A helical protein surface that mixes leucines and proline with glutamates, glutamines and histidines poses an awkward chemical problem. A binder has to cover the greasy parts without burying the polar ones unpartnered. Here that surface belongs to an ABM domain-containing protein from Leeia, and the binder is an antibody Fv.

Target sequence: MSAHLLIHFNAQAEHYPALLQLLTEASQTLPGQGGCAHFQLFRSLEHPHALTVLEQWQSREDHAAHFARLEASGGWAHVQSLLAAAPQVHWLQVA

Starting antibody: VH: EVQLVESGGGLVKPGGSLKLSCTASGFTFSKYFMSWVRQTPEKRLEWVAFIFQNVEDTYYPDTVKGRFTISRDNAENTLYLQMSSLKSEDTAIYYCARVQFLTPKYWGLGTTLTVSS VL: DIQMTQSPSSLSASLGGRVTITCKASQDIHKVLAWYQHKPGKGPRLLIHYGSQLEPGIPSRFSGSGSGRDYSFSISNLEPEDVATYYCLQAYLNYSFGAGTKLELK

The two are predicted to dock like this:
Amino acid sequence: MSAHLLIHFNAQAEHYPALLQLLTEASQTLPGQGGCAHFQLFRSLEHPHALTVLEQWQSREDHAAHFARLEASGGWAHVQSLLAAAPQVHWLQVA
Amino acid sequence: EVQLVESGGGLVKPGGSLKLSCTASGFTFSKYFMSWVRQTPEKRLEWVAFIFQNVEDTYYPDTVKGRFTISRDNAENTLYLQMSSLKSEDTAIYYCARVQFLTPKYWGLGTTLTVSS
Amino acid sequence: DIQMTQSPSSLSASLGGRVTITCKASQDIHKVLAWYQHKPGKGPRLLIHYGSQLEPGIPSRFSGSGSGRDYSFSISNLEPEDVATYYCLQAYLNYSFGAGTKLELK
Repeated sequence: MSAHLLIHFNAQAEHYPALLQLLTEASQTLPGQGGCAHFQLFRSLEHPHALTVLEQWQSREDHAAHFARLEASGGWAHVQSLLAAAPQVHWLQVA
Repeated sequence: EVQLVESGGGLVKPGGSLKLSCTASGFTFSKYFMSWVRQTPEKRLEWVAFIFQNVEDTYYPDTVKGRFTISRDNAENTLYLQMSSLKSEDTAIYYCARVQFLTPKYWGLGTTLTVSS
Repeated sequence: DIQMTQSPSSLSASLGGRVTITCKASQDIHKVLAWYQHKPGKGPRLLIHYGSQLEPGIPSRFSGSGSGRDYSFSISNLEPEDVATYYCLQAYLNYSFGAGTKLELK
């Protein structure tokens, strides 16, 4: 089943440039790879250093495989080290 | 083929100003973050400036903050470094670099700034 | 600021040999560490990013490893073209370069 994921990130101020760069590059490289259909990055107009991503995957299993590779490489630990708080993660379906 | 060509270097007296340019070709310039990095006479590499895809997101180390301004013209595929209040310690080879995965990946050949009385 | 301590400052080694260069960061940089080769009159050439990921077109005799604060770079089967200065870069928080290692052949 197609799966939609919304993630809210809040970066530490000094790490916001790195997080923005990583997510921007993900938005340019992930679509069309490993079951990722869409990856849209949003900057917050209300909260400094907040970034929101809307992702669409062919299946939750494809996302899980992607995330497992990100964890195994240390890439997720790197992202977490840039954050001021744990990200807010929401799995969604089209209404 | 990615090509980055710096220009505008020269000899300037302390307190002077100079603007460097970097012309990019072989890629979609507007999609990439760009940086200036310099090599001092002591062969040290030092980051100078960083700019995101758009012109509002710019970053500098304290050593040049307030004196240097990075900018870009995406229509002309050109990166700039406006330098003012130059000091002898700004003497260096200045490299333009395209950033990918947080890392300066493609570099030009550099342009030399000499700040001397 | 994150300080990078690169060792040694210079090396001399034989053709076909192996050398290792190290960089130590003043704090955990989460593998956001690159290695460059720099020859006079040219721009730096990226060899390895993210601690161990070899750039396309770079021979497999170049390698990198490490985590946390401690990182290593090795060249095996040394060739004459490997004569250069090598730098590490941390890109976790801004950019900080190591002081460089000049490699010469005996």

All structures are predictions, and each effect on binding is judged computationally from a model's score for the interface, with nothing measured. Antibody residues are marked HC (heavy chain) or LC (light chain) and numbered sequentially along each chain, and unmarked residues belong to the target. Each mutant is built on the reference, the best design so far.

In the starting model, the heavy chain lies along the helical stretch from P17 to Q28 and reaches R43 on a strand. The light chain covers E14, H15 and a second helix around H78.

The first mutant pairs HC K31->S with HC Q53->V and scores about level with the start. HC 31 hydrogen-bonds to Q28 through its backbone, which serine can do as well as lysine. HC Q53 only brushes T24 and Q28, so losing that contact appears to cost little. Neither substitution is kept.

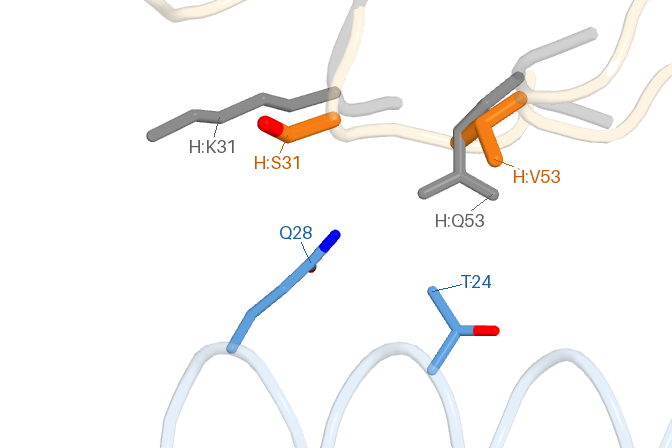
HC K31->S and HC Q53->V near T24 and Q28, with old side chains in gray, new ones in orange and target residues in blue. In every panel, a dashed line is a polar contact in that particular model; the description keeps to bonds found in a majority of the models.

HC F50->K with LC Y92->N is far inferior by the score. LC Y92, in CDR-L3, packs against H15, H78, S81 and L82 and hydrogen-bonds to S81. Asparagine offers a hydrogen bond to H78 but none of that coverage. The missing ring is a likely cause, though the lysine, which grazes Q21 as the phenylalanine did, may also hurt by bringing charge into the interface.

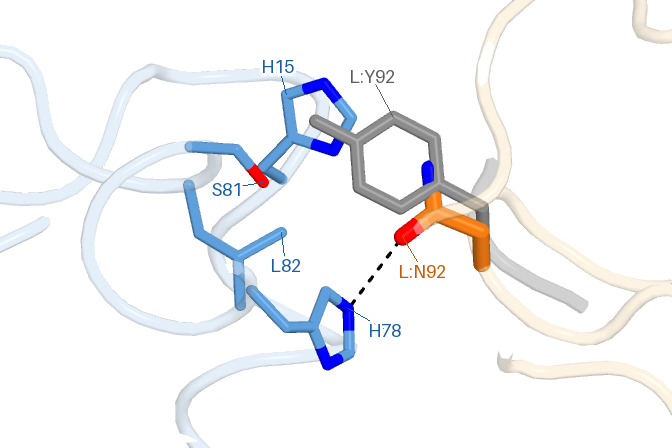
LC Y92->N beside H15, H78, S81 and L82.

Two CDR-H3 substitutions, HC V99->T and HC F101->S, give a superior score and become the new reference. Threonine skims Q21 and E25 much as valine did. HC 101 keeps its backbone hydrogen bond to E25, and HC F33 now packs against that glutamate too. A small hydroxyl plausibly suits the acidic neighbor better than a phenyl ring, although the pair cannot be separated here.

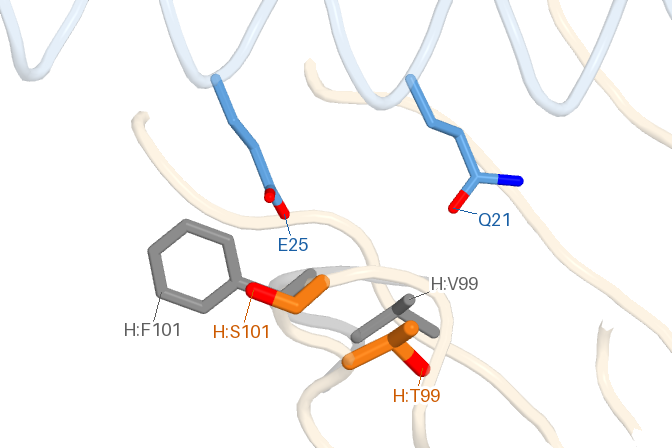
HC F101->S and HC V99->T with Q21 and E25.

Combining HC D57->E with LC H30->Y leaves the score essentially unchanged. The longer acid preserves the salt bridge to R43 and reaches L20. The tyrosine, in CDR-L1, covers H78 as well as S81, but LC Y50 stops packing on H78, so this may be just a trade. The reference stands.

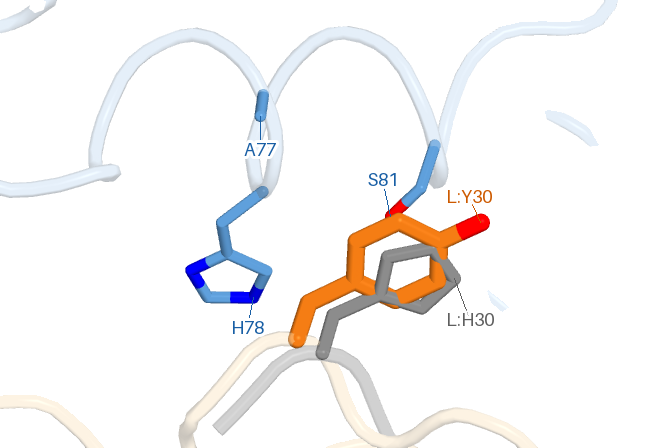
LC H30->Y alongside A77, H78 and S81.

LC H30->Y returns with HC F33->P and LC Y95->W, and this mutant is superior by the score. All three are carried forward. The tyrosine again takes over H78 packing from LC Y50. Proline gives up the phenylalanine's packing on Q21, T24 and E25, retaining only a light touch on Q21, and tryptophan makes no lasting contact with the target. These contacts do not explain the gain, which could involve loop shape or chain pairing.

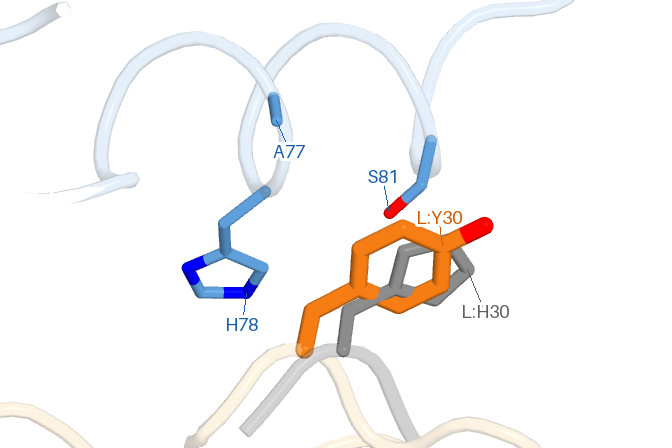
LC H30->Y shown against A77, H78 and S81.

The score for HC F52->I, LC Y30->V and LC Y50->N is far inferior. Isoleucine still meets L20 and Q21 but loses P17, valine only grazes the H78 helix, and asparagine loses the faint contact around G74. Three rings vanish together, so reduced coverage is a reasonable reading, with no single culprit.

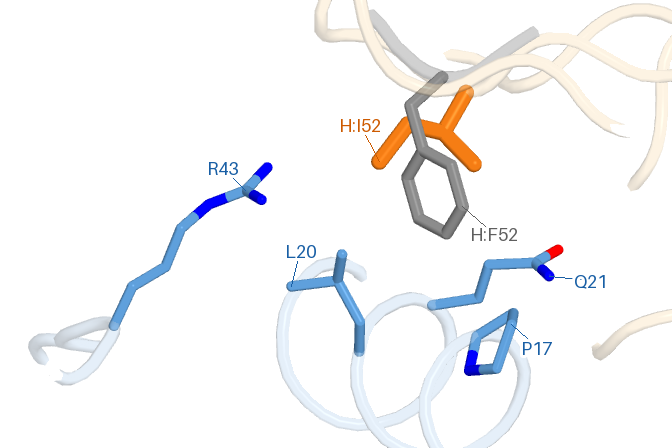
HC F52->I among P17, L20, Q21 and R43.

HC Y59->R plus LC L93->N is also far inferior to the reference. HC Y59 normally rests on P17, and LC L93 on E14 and H15. Both replacements are much more polar, which may suit these packing roles poorly, but the model cannot place the antibody reliably, so their contacts are unknown.

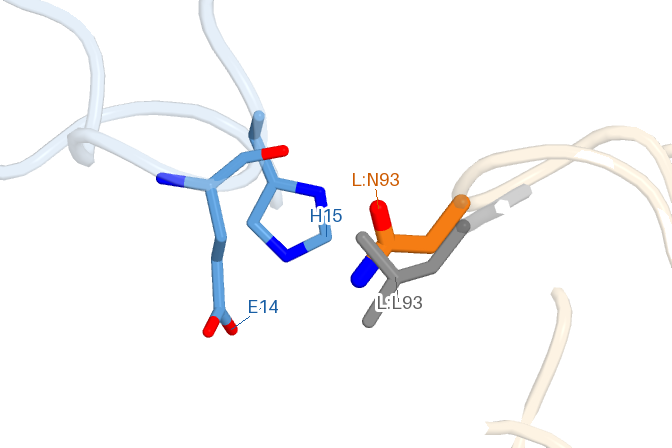
LC L93->N near E14 and H15, overlaid on the reference pose.

With HC S101->R, LC Y30->H and LC L93->T, the result is inferior by the score. In the reference, HC S101 hydrogen-bonds to E25 through both backbone and side chain. Arginine keeps only the backbone bond and forms no salt bridge, despite its complementary charge. Histidine loses packing on H78 and threonine on E14, so several small losses may be adding up.

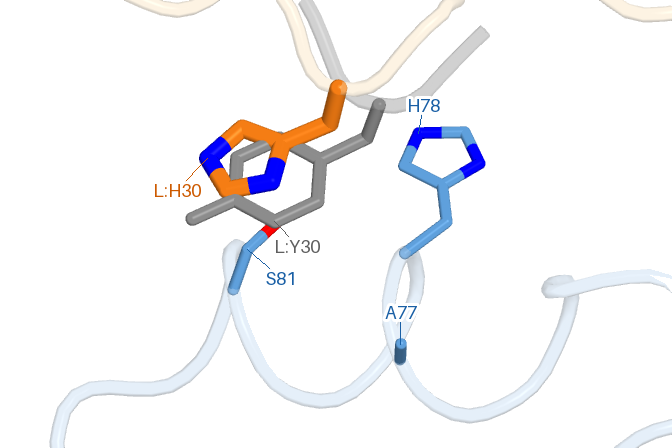
LC Y30->H next to A77, H78 and S81.

Restoring a ring with HC P33->F, together with LC A91->G, makes no real difference to the score and is not adopted. Packing on Q21, T24 and E25 returns, while LC 91 stays clear of the target either way. The extra contact brings no evident reward, and proline looks unlikely to account for the earlier gain alone.

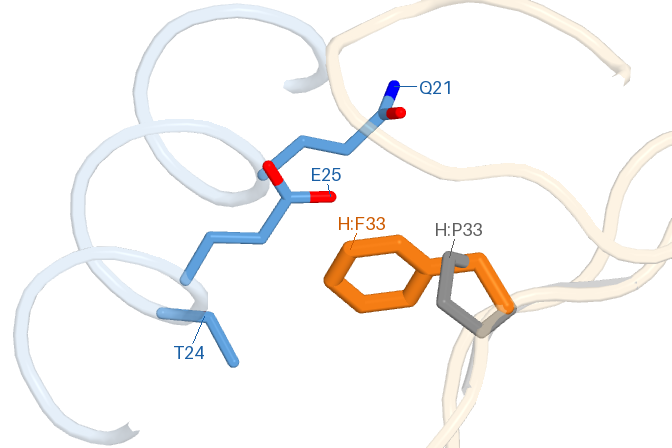
HC P33->F facing Q21, T24 and E25.

HC Y59->E, LC Y30->E and LC L93->F produce a far inferior score. The acids replace rings that covered P17, H78 and S81, and add negative charge against a site already bearing glutamates. That could explain the drop, but with no trustworthy predicted pose, the phenylalanine cannot be judged separately.

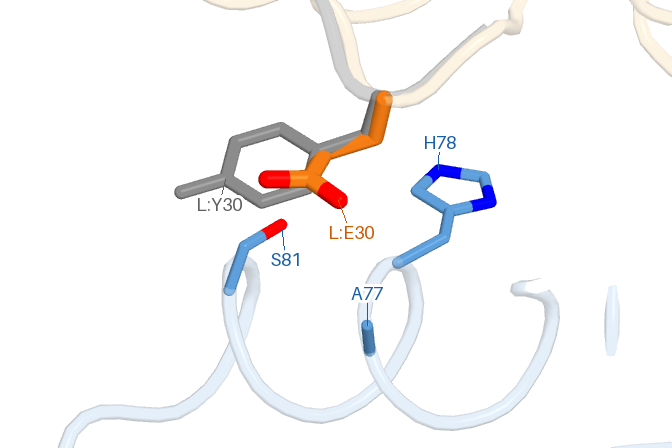
LC Y30->E near A77, H78 and S81, overlaid on the reference pose.

A mutant carrying HC N54->D and HC D57->E roughly ties with the reference, which stays. Both CDR-H2 acids form salt bridges to R43, where HC N54 made only glancing contact. One acidic partner seems sufficient, perhaps because another ion pair barely repays the cost of shedding water.

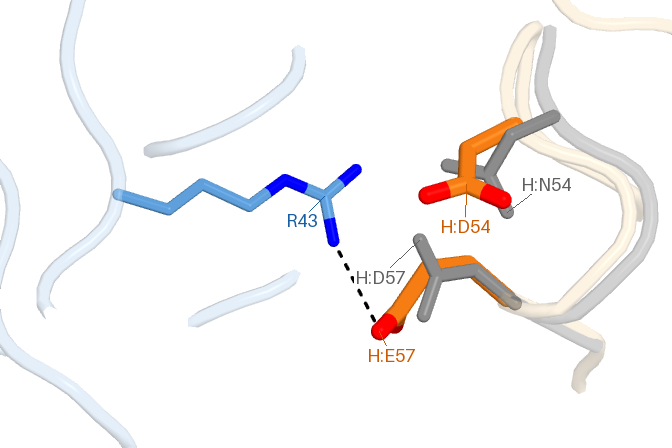
HC D57->E and HC N54->D around R43.

HC Y59->H, LC Y50->L and LC Y92->N together are far inferior by the score. Histidine still packs on P17, and leucine loses only marginal contacts. LC N92 again swaps broad packing and hydrogen bonding to S81 for a bond to H78. A large drop with different companions strengthens the case for tyrosine here.

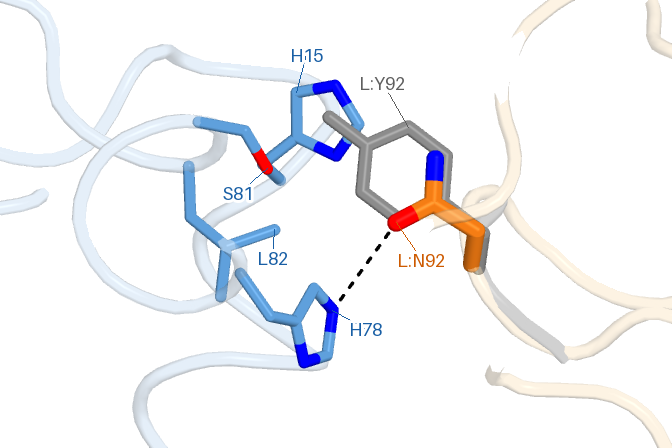
LC Y92->N with H15, H78, S81 and L82.

Shrinking two side chains, HC T99->A and LC L93->S, gives an inferior score. Alanine loses a slight contact with Q21, and serine hardly reaches E14 and H15. The leucine's packing is probably the greater loss, in line with the threonine mutant.

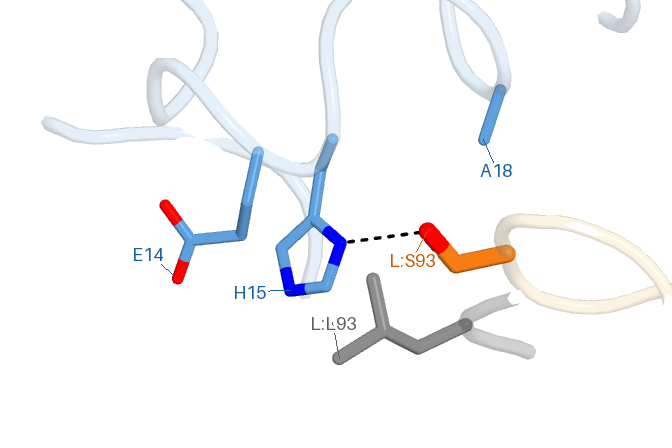
LC L93->S near E14, H15 and A18.

The score holds steady for HC T99->V with LC N94->G, and neither is retained. Valine skims Q21 like the similarly shaped threonine, and LC 94 has no stable target contact in either form. This suggests that serine at HC 101 mattered more than threonine in the earlier CDR-H3 improvement.

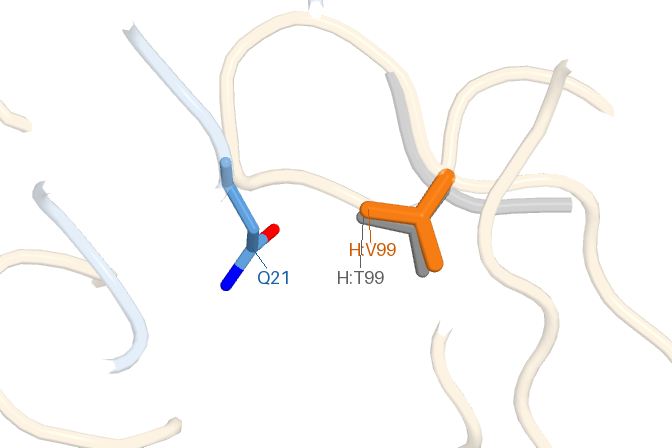
HC T99->V beside Q21.

HC Y59->W, LC Y30->H and LC Y50->F come out comparable by the score, leaving the reference in place. Tryptophan packs on P17, histidine on H78 and S81, and phenylalanine on G74 and H78, while HC F52 shifts from P17 to T24. Every ring is exchanged for another, which may be why the set is tolerated.

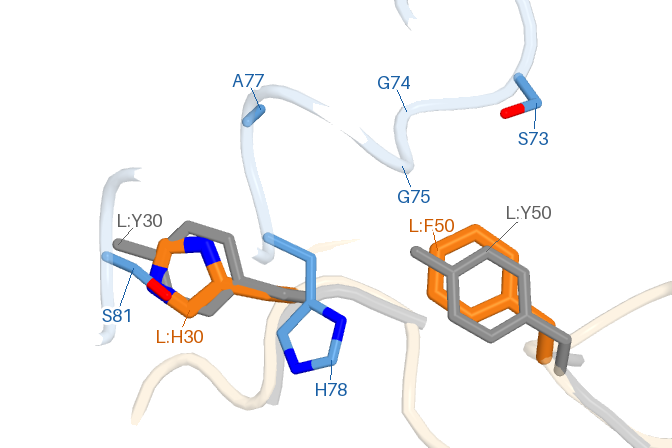
LC Y30->H and LC Y50->F by S73, G74, G75, A77, H78 and S81.

For HC F52->K, HC D57->N and HC S101->G, the score is far inferior. The substitutions remove the ring on P17, L20 and Q21, the charge paired with R43 and the hydroxyl bonded to E25. Lysine might also repel R43, but the model finds no dependable binding arrangement to show it.

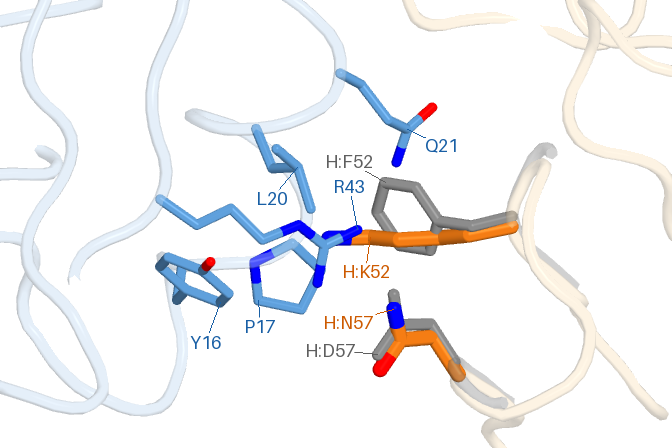
HC F52->K and HC D57->N near Y16, P17, L20, Q21 and R43, overlaid on the reference pose.

HC F50->Q with HC L102->A likewise proves far inferior. HC L102, in CDR-H3, packs against A18, Q21 and L22, whereas alanine merely brushes Q21 and E25. Glutamine loses the ring's packing on Q21, and new packing there by HC T99 does not compensate. Both substitutions strip nonpolar bulk from the same helix, so either could be responsible.

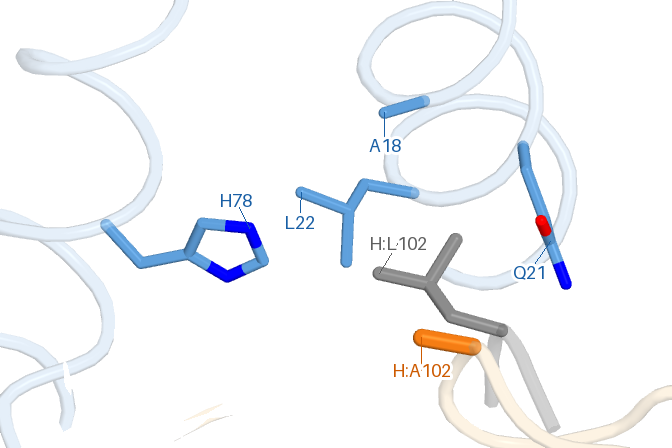
HC L102->A with A18, Q21, L22 and H78.

The best design overall is the fifth mutant, carrying HC F33->P, HC V99->T, HC F101->S, LC H30->Y and LC Y95->W. It is far superior to the start by the score, and its interface is predicted with confidence.

Final antibody: VH: EVQLVESGGGLVKPGGSLKLSCTASGFTFSKYPMSWVRQTPEKRLEWVAFIFQNVEDTYYPDTVKGRFTISRDNAENTLYLQMSSLKSEDTAIYYCARTQSLTPKYWGLGTTLTVSS VL: DIQMTQSPSSLSASLGGRVTITCKASQDIYKVLAWYQHKPGKGPRLLIHYGSQLEPGIPSRFSGSGSGRDYSFSISNLEPEDVATYYCLQAYLNWSFGAGTKLELK

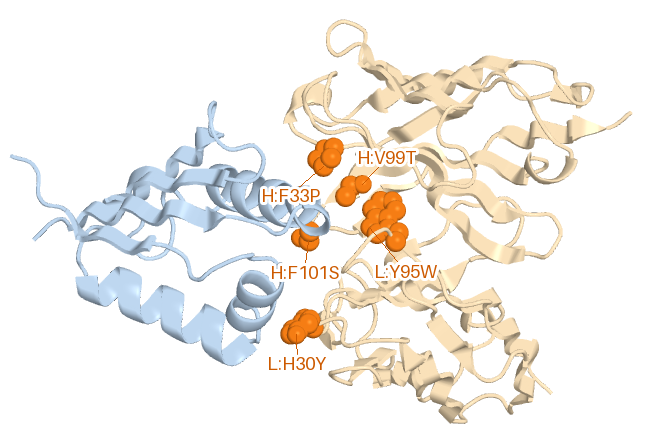
The final complex, with the target in pale blue, the antibody in pale orange and side chains that differ from the start as orange spheres.

For this target, the predictions favor broad packing with a few well-placed polar partners. The best-supported choices are tyrosine at LC 92, spanning H15, H78, S81 and L82, and leucine at LC 93 against E14 and H15. They also favor leucine at HC 102 on A18 and L22, phenylalanines at HC 50 and HC 52 around Q21, and rings at HC 59 on P17 and LC 30 on H78 and S81. On the polar side, serine at HC 101 suits E25, and either acid at HC 57 serves R43.

The changes to avoid are shrinking the packing residues or making them charged, while a second acid for R43 brings no predicted benefit. Because every mutant changes several residues, these preferences are inferences from combinations.